# Side-chain edits in a nanobody against HPr

The target was the bacterial phosphocarrier protein HPr.

Target sequence: MKEVKVKVVNPTGLHARPASLLVKEAAKYKSSITLTKNGKDYNAKSIMSVMAMGAAMGEELVLKVNGEDEDVAVTTIKNLIESFKD

Starting nanobody, numbered sequentially rather than by an antibody scheme: EVQLLESGGGEVQPGGSLRLSCAASGFTIEDAFMSWYRQAPGKQREWVSIITGADITDYAESVKGRFTISRDNAKNTLYLQMSSLRAEDTAVYYCARINEGRVNPSPGAAEYWGQGTLVTVKP

Here is the predicted structure of the unmutated complex.
């Protein structure tokens, strides 16, 4: 299991199109991928879960990845979240 | 004017299959967040499935593995393929376009609704 901190950097945060792109990328991995905001866990492979999380600009999330491909997944997902532009 | 027209409802035996269609006009379905909802007699309208502009799909737990949402961008039409139907799937099914700023299971997330199509799974 890998666990890293990730910060939302784009002005609109993780809603609509960024959320859809995040879920699309997360679905490529066999590992479970969880984002924690304010102590609550959200499934990064579920668009309804990511939208319910509603992470805004400047919020820090904990990315938890557990599985066979966790090393690649954690790096890729962290980089994607921190690369969003509005 | 945005319009959503559902079709494909009907009566079916338990274990049967139906495909629902939702013809959209007034906008391009390819770029939209689209959902199916359903309302059983005496129940609140509940979320069934969503498809996003990036073709990401999600389903209510009660229908996972049995229902498939899809769209045909050339026909501007949303589909719900239903299989292994059960009596509890009996409901009026609604096509909806979702407000992208308010994506959640609540019916309040929808900005446009179709008129609905009735699916009856006989006991």
């Amino acid at each position: 299991m890998k666990e890293v901190k990730v910060k939302v950097v784009n002005p609109t945060g993780l809603h609509a199109r960024p959320a859809s792109l995040l879920v699309k990328e997360a679905a490529k991995y066999k590992s479970s991928i969880t984002l924690t905001k304010n102590g609550k866990d959200y499934n990064a492979k579920s668009i309804m879960s990511v939208m319910a999380m509603g992470a805004a600009m400047g919020e820090e999330l904990v990315l938890k990845v557990n599985g066979e491909d966790e090393d690649v997944a954690v790096t890729t997902i962290k980089n994607l979240i921190e690369s969003f532009k509005d | 004017e945005v319009q959503l027209l559902e079709s494909g409802g009907g009566e079916v035996q338990p274990g049967g299959s139906l495909r629902l269609s939702c013809a959209a006009s007034g906008f391009t379905i390819e770029d939209a967040f689209m959902s199916w909802y359903r309302q059983a007699p005496g129940k609140q309208r509940e979320w069934v499935s969503i498809i996003t502009g990036a073709d990401i799909t999600d389903y209510a737990e009660s229908v996972k593995g049995r229902f498939t949402i899809s769209r045909d961008n050339a026909k501007n039409t949303l589909y719900l393929q239903m299989s292994s139907l059960r009596a509890e799937d009996t409901a009026v099914y609604y096509c909806a376009r979702i407000n992208e700023g308010r994506v959640n299971p609540s019916p309040g997330a929808a900005e446009y609704w179709g008129q609905g199509t009735l699916v009856t799974v006989k006991p």

All structures and outcomes here were predicted by computation, and none was checked by experiment.

Round 1. For the variant with S to E at position 106, binding to the target probably remained about the same. Neither side chain at this site in the binder's CDR3 kept steady contact with HPr, so the added charge had no evident partner. The starting design remained the parent, the best design so far and the basis for the next edit.

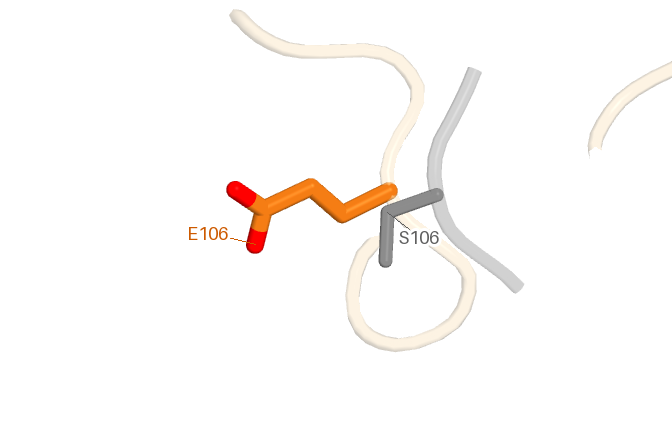
S to E at position 106, with the old side chain gray and the new one orange; target residues, blue in close-ups, are too distant to appear here. Only one of the repeated predictions is pictured each time, with dashes for its possible hydrogen bonds; the text counts only contacts that most of the models share.

Round 2. The edit A to E at position 54, in CDR2, enhanced predicted affinity. Alanine had only grazed target S20 and K24, whereas glutamate formed a salt bridge with target R17, hydrogen-bonded to S20 and packed against S20 and L21. Reaching this helix with a complementary charge apparently outweighed the loss of a hydrogen bond from binder D58 to the backbone of target M48. This variant became the parent.

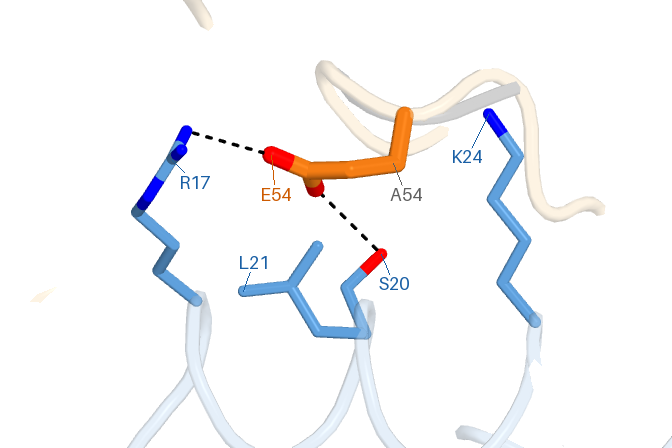
A to E at position 54, with target R17, S20, L21 and K24.

Round 3. With F to I at position 33, in CDR1, modelled binding deteriorated relative to the parent. Phenylalanine had rested against target A16, while isoleucine merely brushed target M51. Other contacts were both gained and lost, but the smaller side chain probably could not cover the surface that the ring had. F33 stayed.

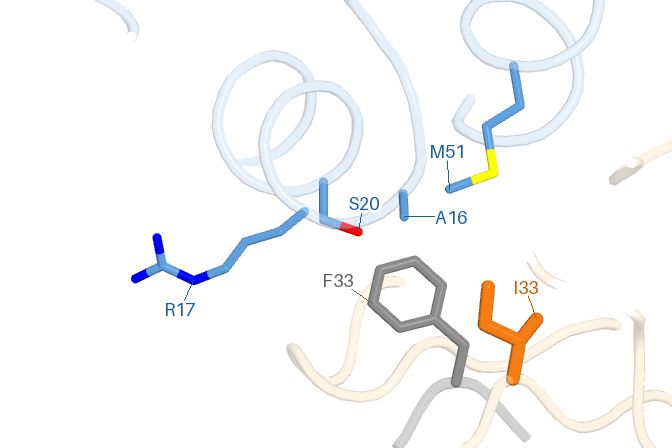
F to I at position 33, with target A16, R17, S20 and M51.

Round 4. What R to S at position 102 produced was essentially unaltered predicted binding. Arginine in this CDR3 position had skimmed target M51, and serine made similarly faint contact with H15, A16 and M51. The binder gained contacts with target R17 and lost some packing on A16 and M51, changes that may have cancelled. The parent was retained.

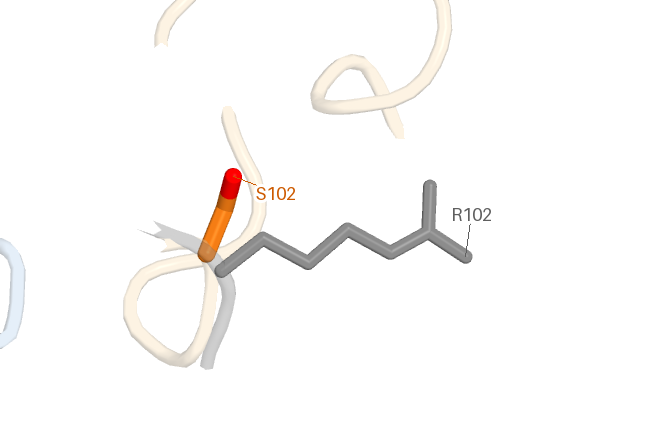
R to S at position 102, with no target residue near enough to show.

Round 5. For the variant with I to W at position 50, binding probably deteriorated sharply. The CDR2 isoleucine had packed against target M48, and with tryptophan the complex could not be modelled reliably. The bulky ring may not have fitted, although there were no dependable contacts to confirm this. I50 was kept.

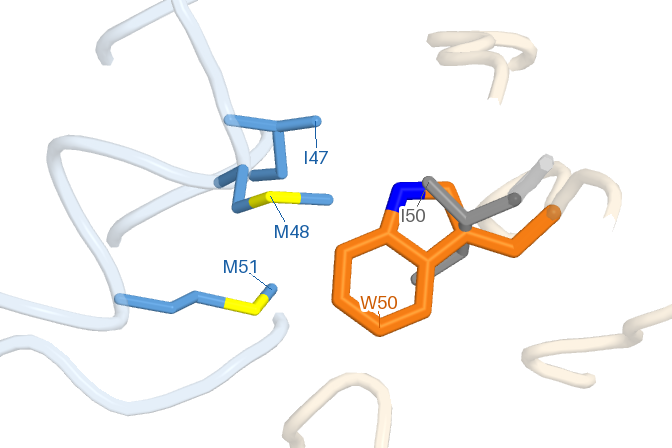
I to W at position 50, with target I47, M48 and M51.

Round 6. The edit I to Y at position 56, in CDR2, greatly reduced predicted affinity. Isoleucine had lain against target V23, K24 and I47, whereas the tyrosine variant had no convincing placement on HPr. This largely nonpolar patch plausibly lacked room for a long aromatic side chain. The edit was dropped.

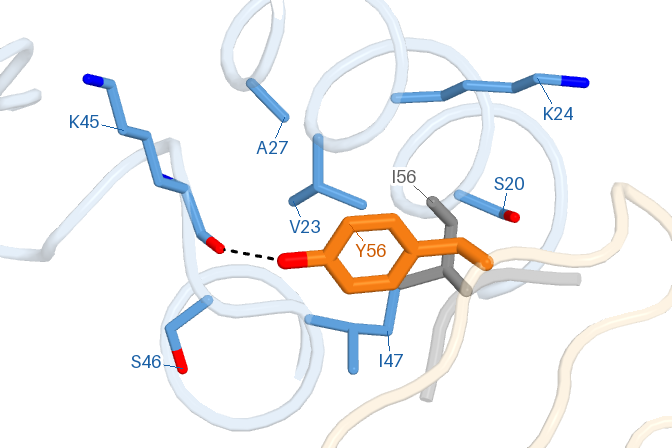
I to Y at position 56, with target residues including V23, K24 and I47.

Round 7. With R to V at position 102, computed binding stayed level with the parent. Valine, like arginine, scarcely reached target M51, and binder D58 regained its hydrogen bond to the target M48 backbone without evident benefit. Three quite different side chains had now fared alike here, suggesting a peripheral position. R102 remained.

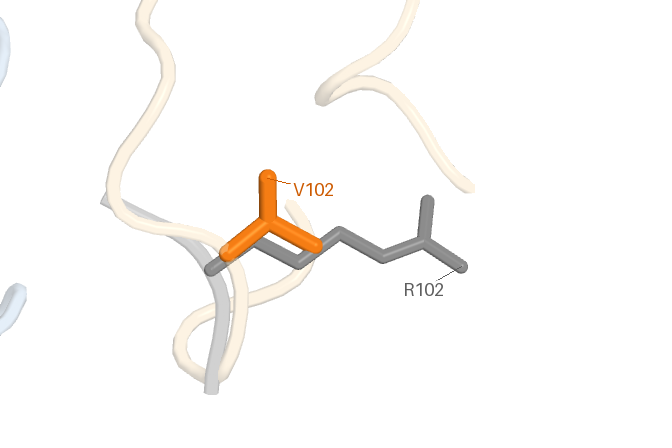
R to V at position 102, with no target residue within drawing distance.

Round 8. What F to Y at position 33 produced was weaker predicted binding. Tyrosine exchanged packing against target A16 for a hydrogen bond to its backbone. Binder I56 and D58 gained contacts, while T52, E54 and E100 lost some packing. The new bond perhaps failed to repay the cost of taking a hydroxyl group out of water, and the parent stood.

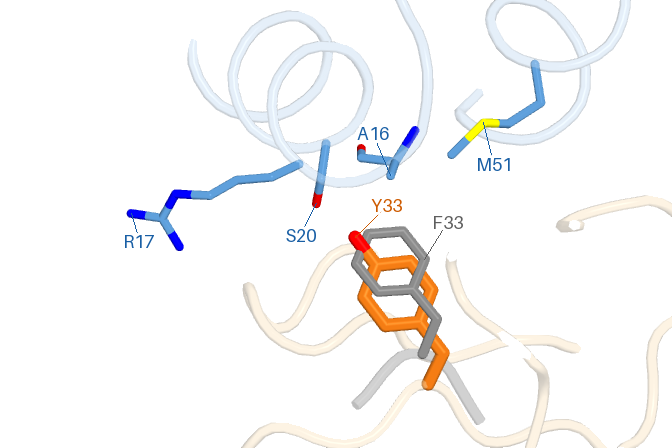
F to Y at position 33, with target A16, R17, S20 and M51.

Round 9. For the variant with F to E at position 33, binding was expected to be far weaker. No trustworthy arrangement of the complex emerged. Phenylalanine had covered the small, nonpolar target A16, and a charged carboxylate was presumably a poor replacement in that setting. The edit was not carried forward.

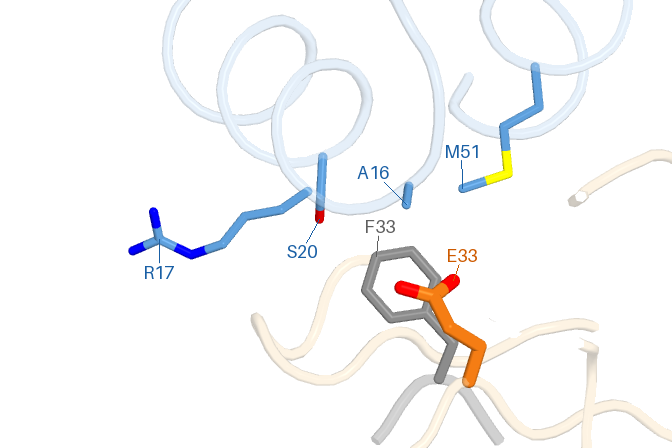
F to E at position 33, with target A16, R17, S20 and M51.

Round 10. The edit I to V at position 56 enhanced modelled affinity. Valine preserved the packing against target V23, K24 and I47, and the backbone of binder E54 gained a hydrogen bond to K24. Removing one carbon while keeping the branch at the β-carbon may have let the loop settle more comfortably. The new parent carried E54 and V56.

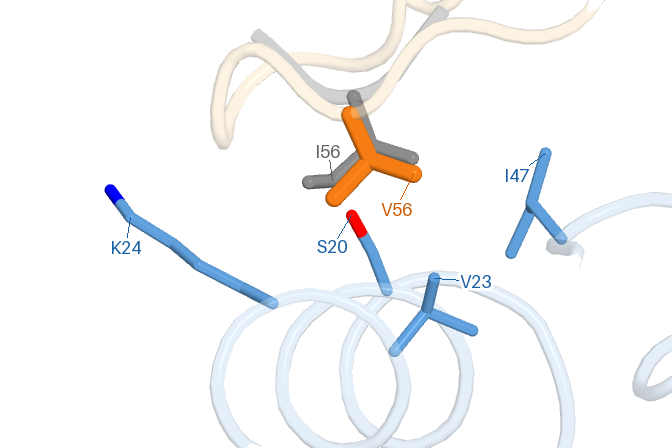
I to V at position 56, with target S20, V23, K24 and I47.

Round 11. With V to L at position 56, predicted binding fell far below that of the parent. Leucine met target S20, V23 and K24 but lost I47, and the nanobody shifted on HPr. Binder D31 and F33 gained contacts, while E54 lost its backbone hydrogen bond to target K24. Leucine branches farther from the backbone, which suggested that shape mattered here beyond hydrophobicity. V56 was kept.

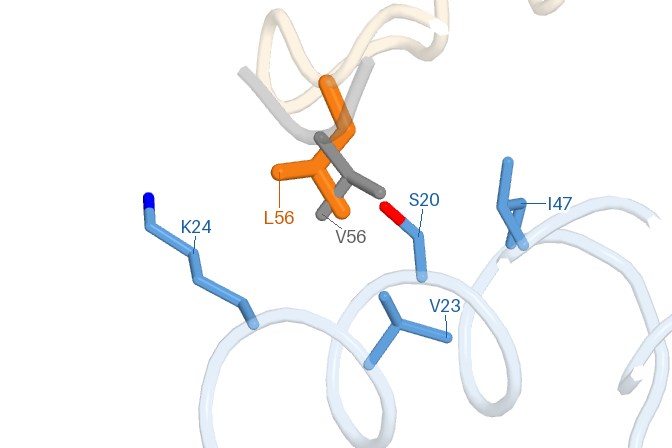
V to L at position 56, with target S20, V23, K24 and I47.

Round 12. What F to W at position 33 produced was much tighter predicted binding. Tryptophan kept the contact with target A16 and extended to S20 and I47. Binder T52 also gained packing against target I47, as did binder D58 against target S46. The broad indole ring seemed to fill space that phenylalanine had left open. W33 joined E54 and V56 in the parent.

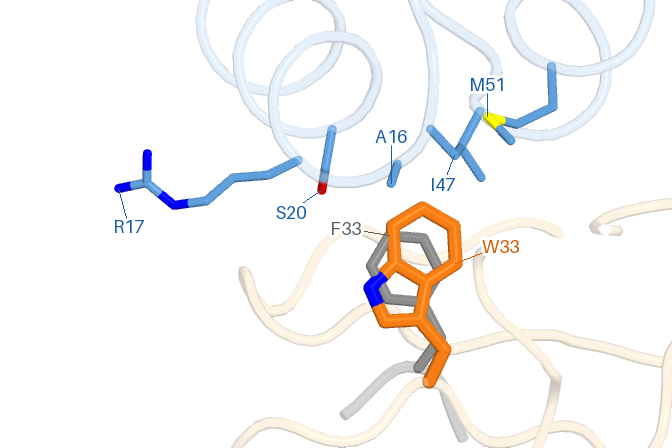
F to W at position 33, with target A16, R17, S20, I47 and M51.

Round 13. For the variant with N to E at position 104, binding probably persisted unchanged. Both side chains at this CDR3 site made only glancing contact with target M48, so the new charge apparently had little to act on. The parent kept N104.

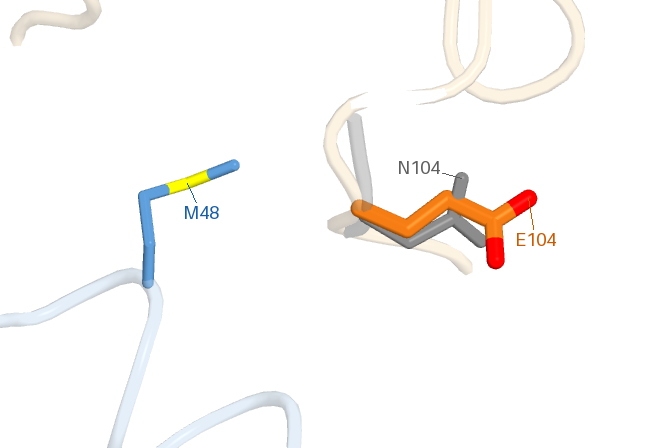
N to E at position 104, with target M48.

Round 14. The edit I to M at position 50 sharply reduced computed affinity. Methionine retained the packing against target M48 and added I47, so the contacts did not explain the loss. Together with the tryptophan result, this suggested a preference for the compact, less flexible isoleucine, which stayed.

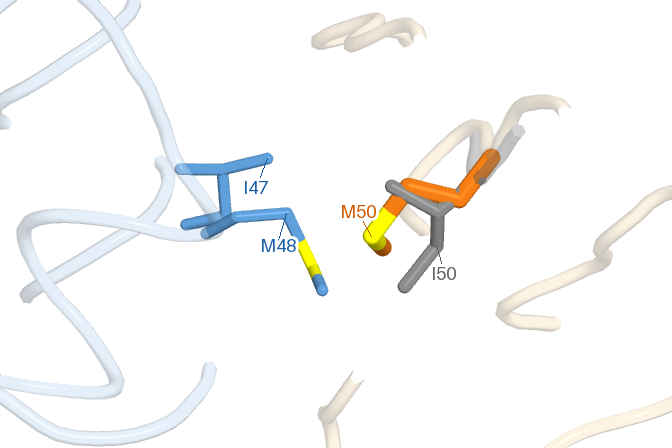
I to M at position 50, with target I47 and M48.

Round 15. With D to L at position 58, in CDR2, modelled binding deteriorated greatly relative to the parent. Leucine still lay against target I47 and M48 but could not reproduce aspartate's hydrogen bonds to S46 and the M48 backbone. Binder W33, I50 and V103 also lost packing, although E100 gained some. The carboxylate probably anchored this part of the interface, and D58 was retained.

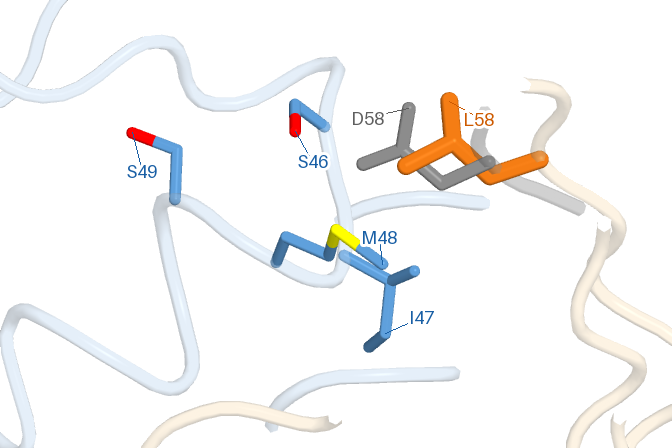
D to L at position 58, with target S46, I47, M48 and S49.

Round 16. What W to T at position 33 produced was far weaker predicted binding. Tryptophan had spanned target A16, S20 and I47, whereas threonine made no lasting contact with HPr. Like isoleucine earlier, it appeared too short to do the work of a ring. W33 stayed.

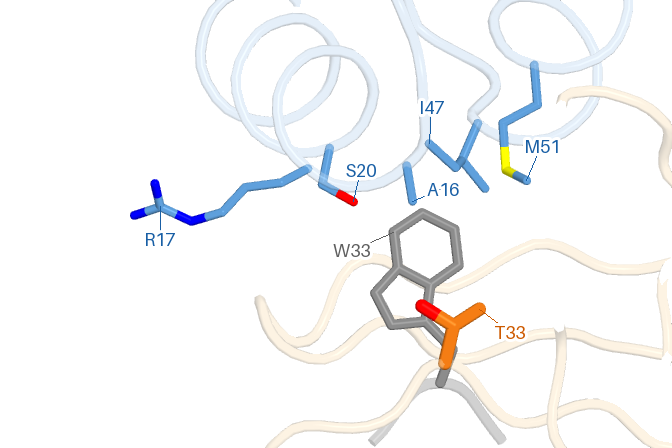
W to T at position 33, with target A16, R17, S20, I47 and M51.

Round 17. For the variant with S to G at position 106, binding was expected to stay about the same. Neither residue engaged the target consistently, and any flexibility added by glycine had no apparent effect. The parent was unchanged.

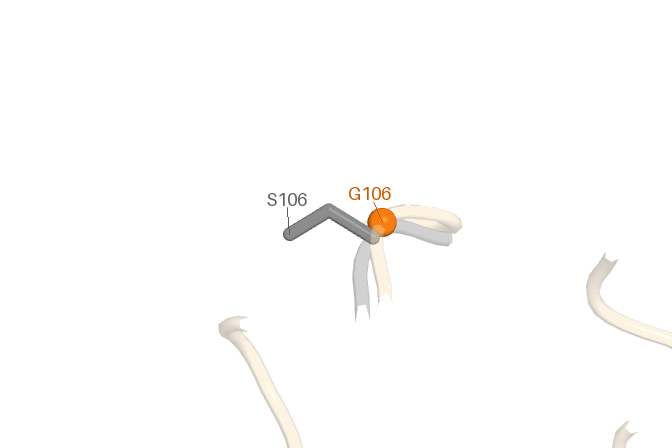
S to G at position 106, with no target residue close enough to appear.

Round 18. The edit V to I at position 103, in CDR3, reduced predicted affinity. Both residues packed against target M51, and the contacts offered no explanation for the difference. The extra carbon may have disturbed an already close fit. V103 was kept.

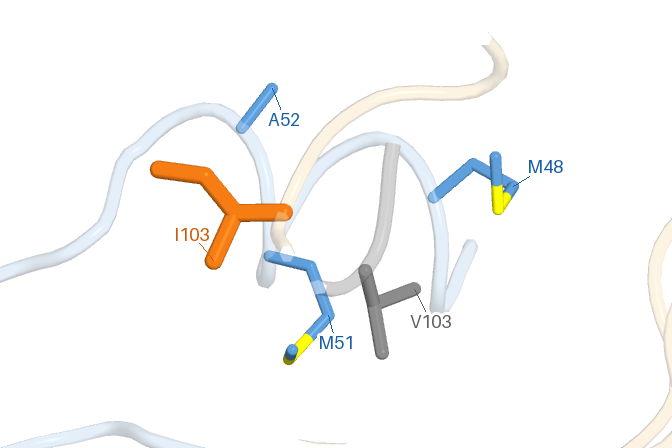
V to I at position 103, with target M48, M51 and A52.

Round 19. With E to Y at position 100, in CDR3, computed binding deteriorated relative to the parent. Tyrosine, like glutamate, only brushed target A16 and M51, and binder V56 gained packing against target S20. These contacts left the decline unexplained, and E100 remained.

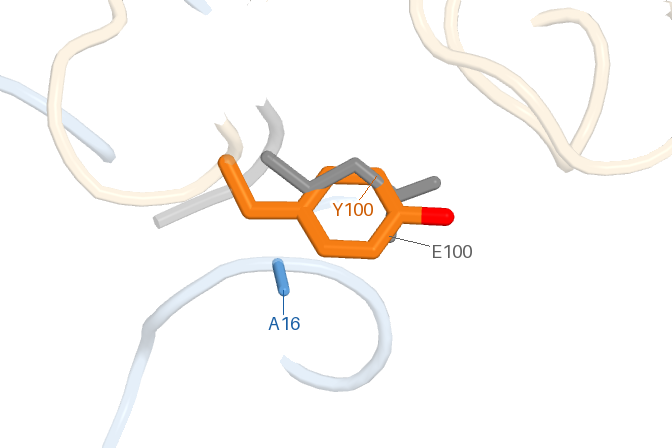
E to Y at position 100, with target A16.

The best design overall came from round 12 and combined A to E at position 54, I to V at position 56 and F to W at position 33. It was predicted to bind far better than the starting nanobody, with a confidently modelled interface.

Final sequence: EVQLLESGGGEVQPGGSLRLSCAASGFTIEDAWMSWYRQAPGKQREWVSIITGEDVTDYAESVKGRFTISRDNAKNTLYLQMSSLRAEDTAVYYCARINEGRVNPSPGAAEYWGQGTLVTVKP

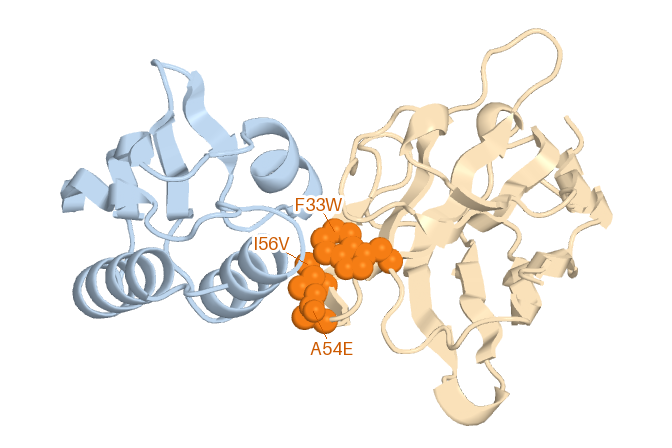
The final complex, with HPr pale blue, the nanobody pale orange and the side chains that differ from the start as orange spheres.

Against this mostly helical face of HPr, the predictions favored a large, mainly nonpolar aromatic residue at binder position 33, with tryptophan covering target A16, S20 and I47. They also favored two acidic residues in CDR2: E54 to pair with target R17 and S20, and D58 to hydrogen-bond to target S46 and the M48 backbone. Compact β-branched side chains suited the other packing sites tested, with binder V56 against target V23, K24 and I47, binder I50 against target M48, and binder V103 against target M51. Binder W47, T52 and P105 also contacted HPr but were never varied.

The predictions argued against smaller or more polar residues at position 33, longer or bulkier ones at positions 50, 56 and 103, leucine in place of D58, and tyrosine at position 100. Positions 102, 104 and 106 tolerated the edits tried but offered no predicted gain.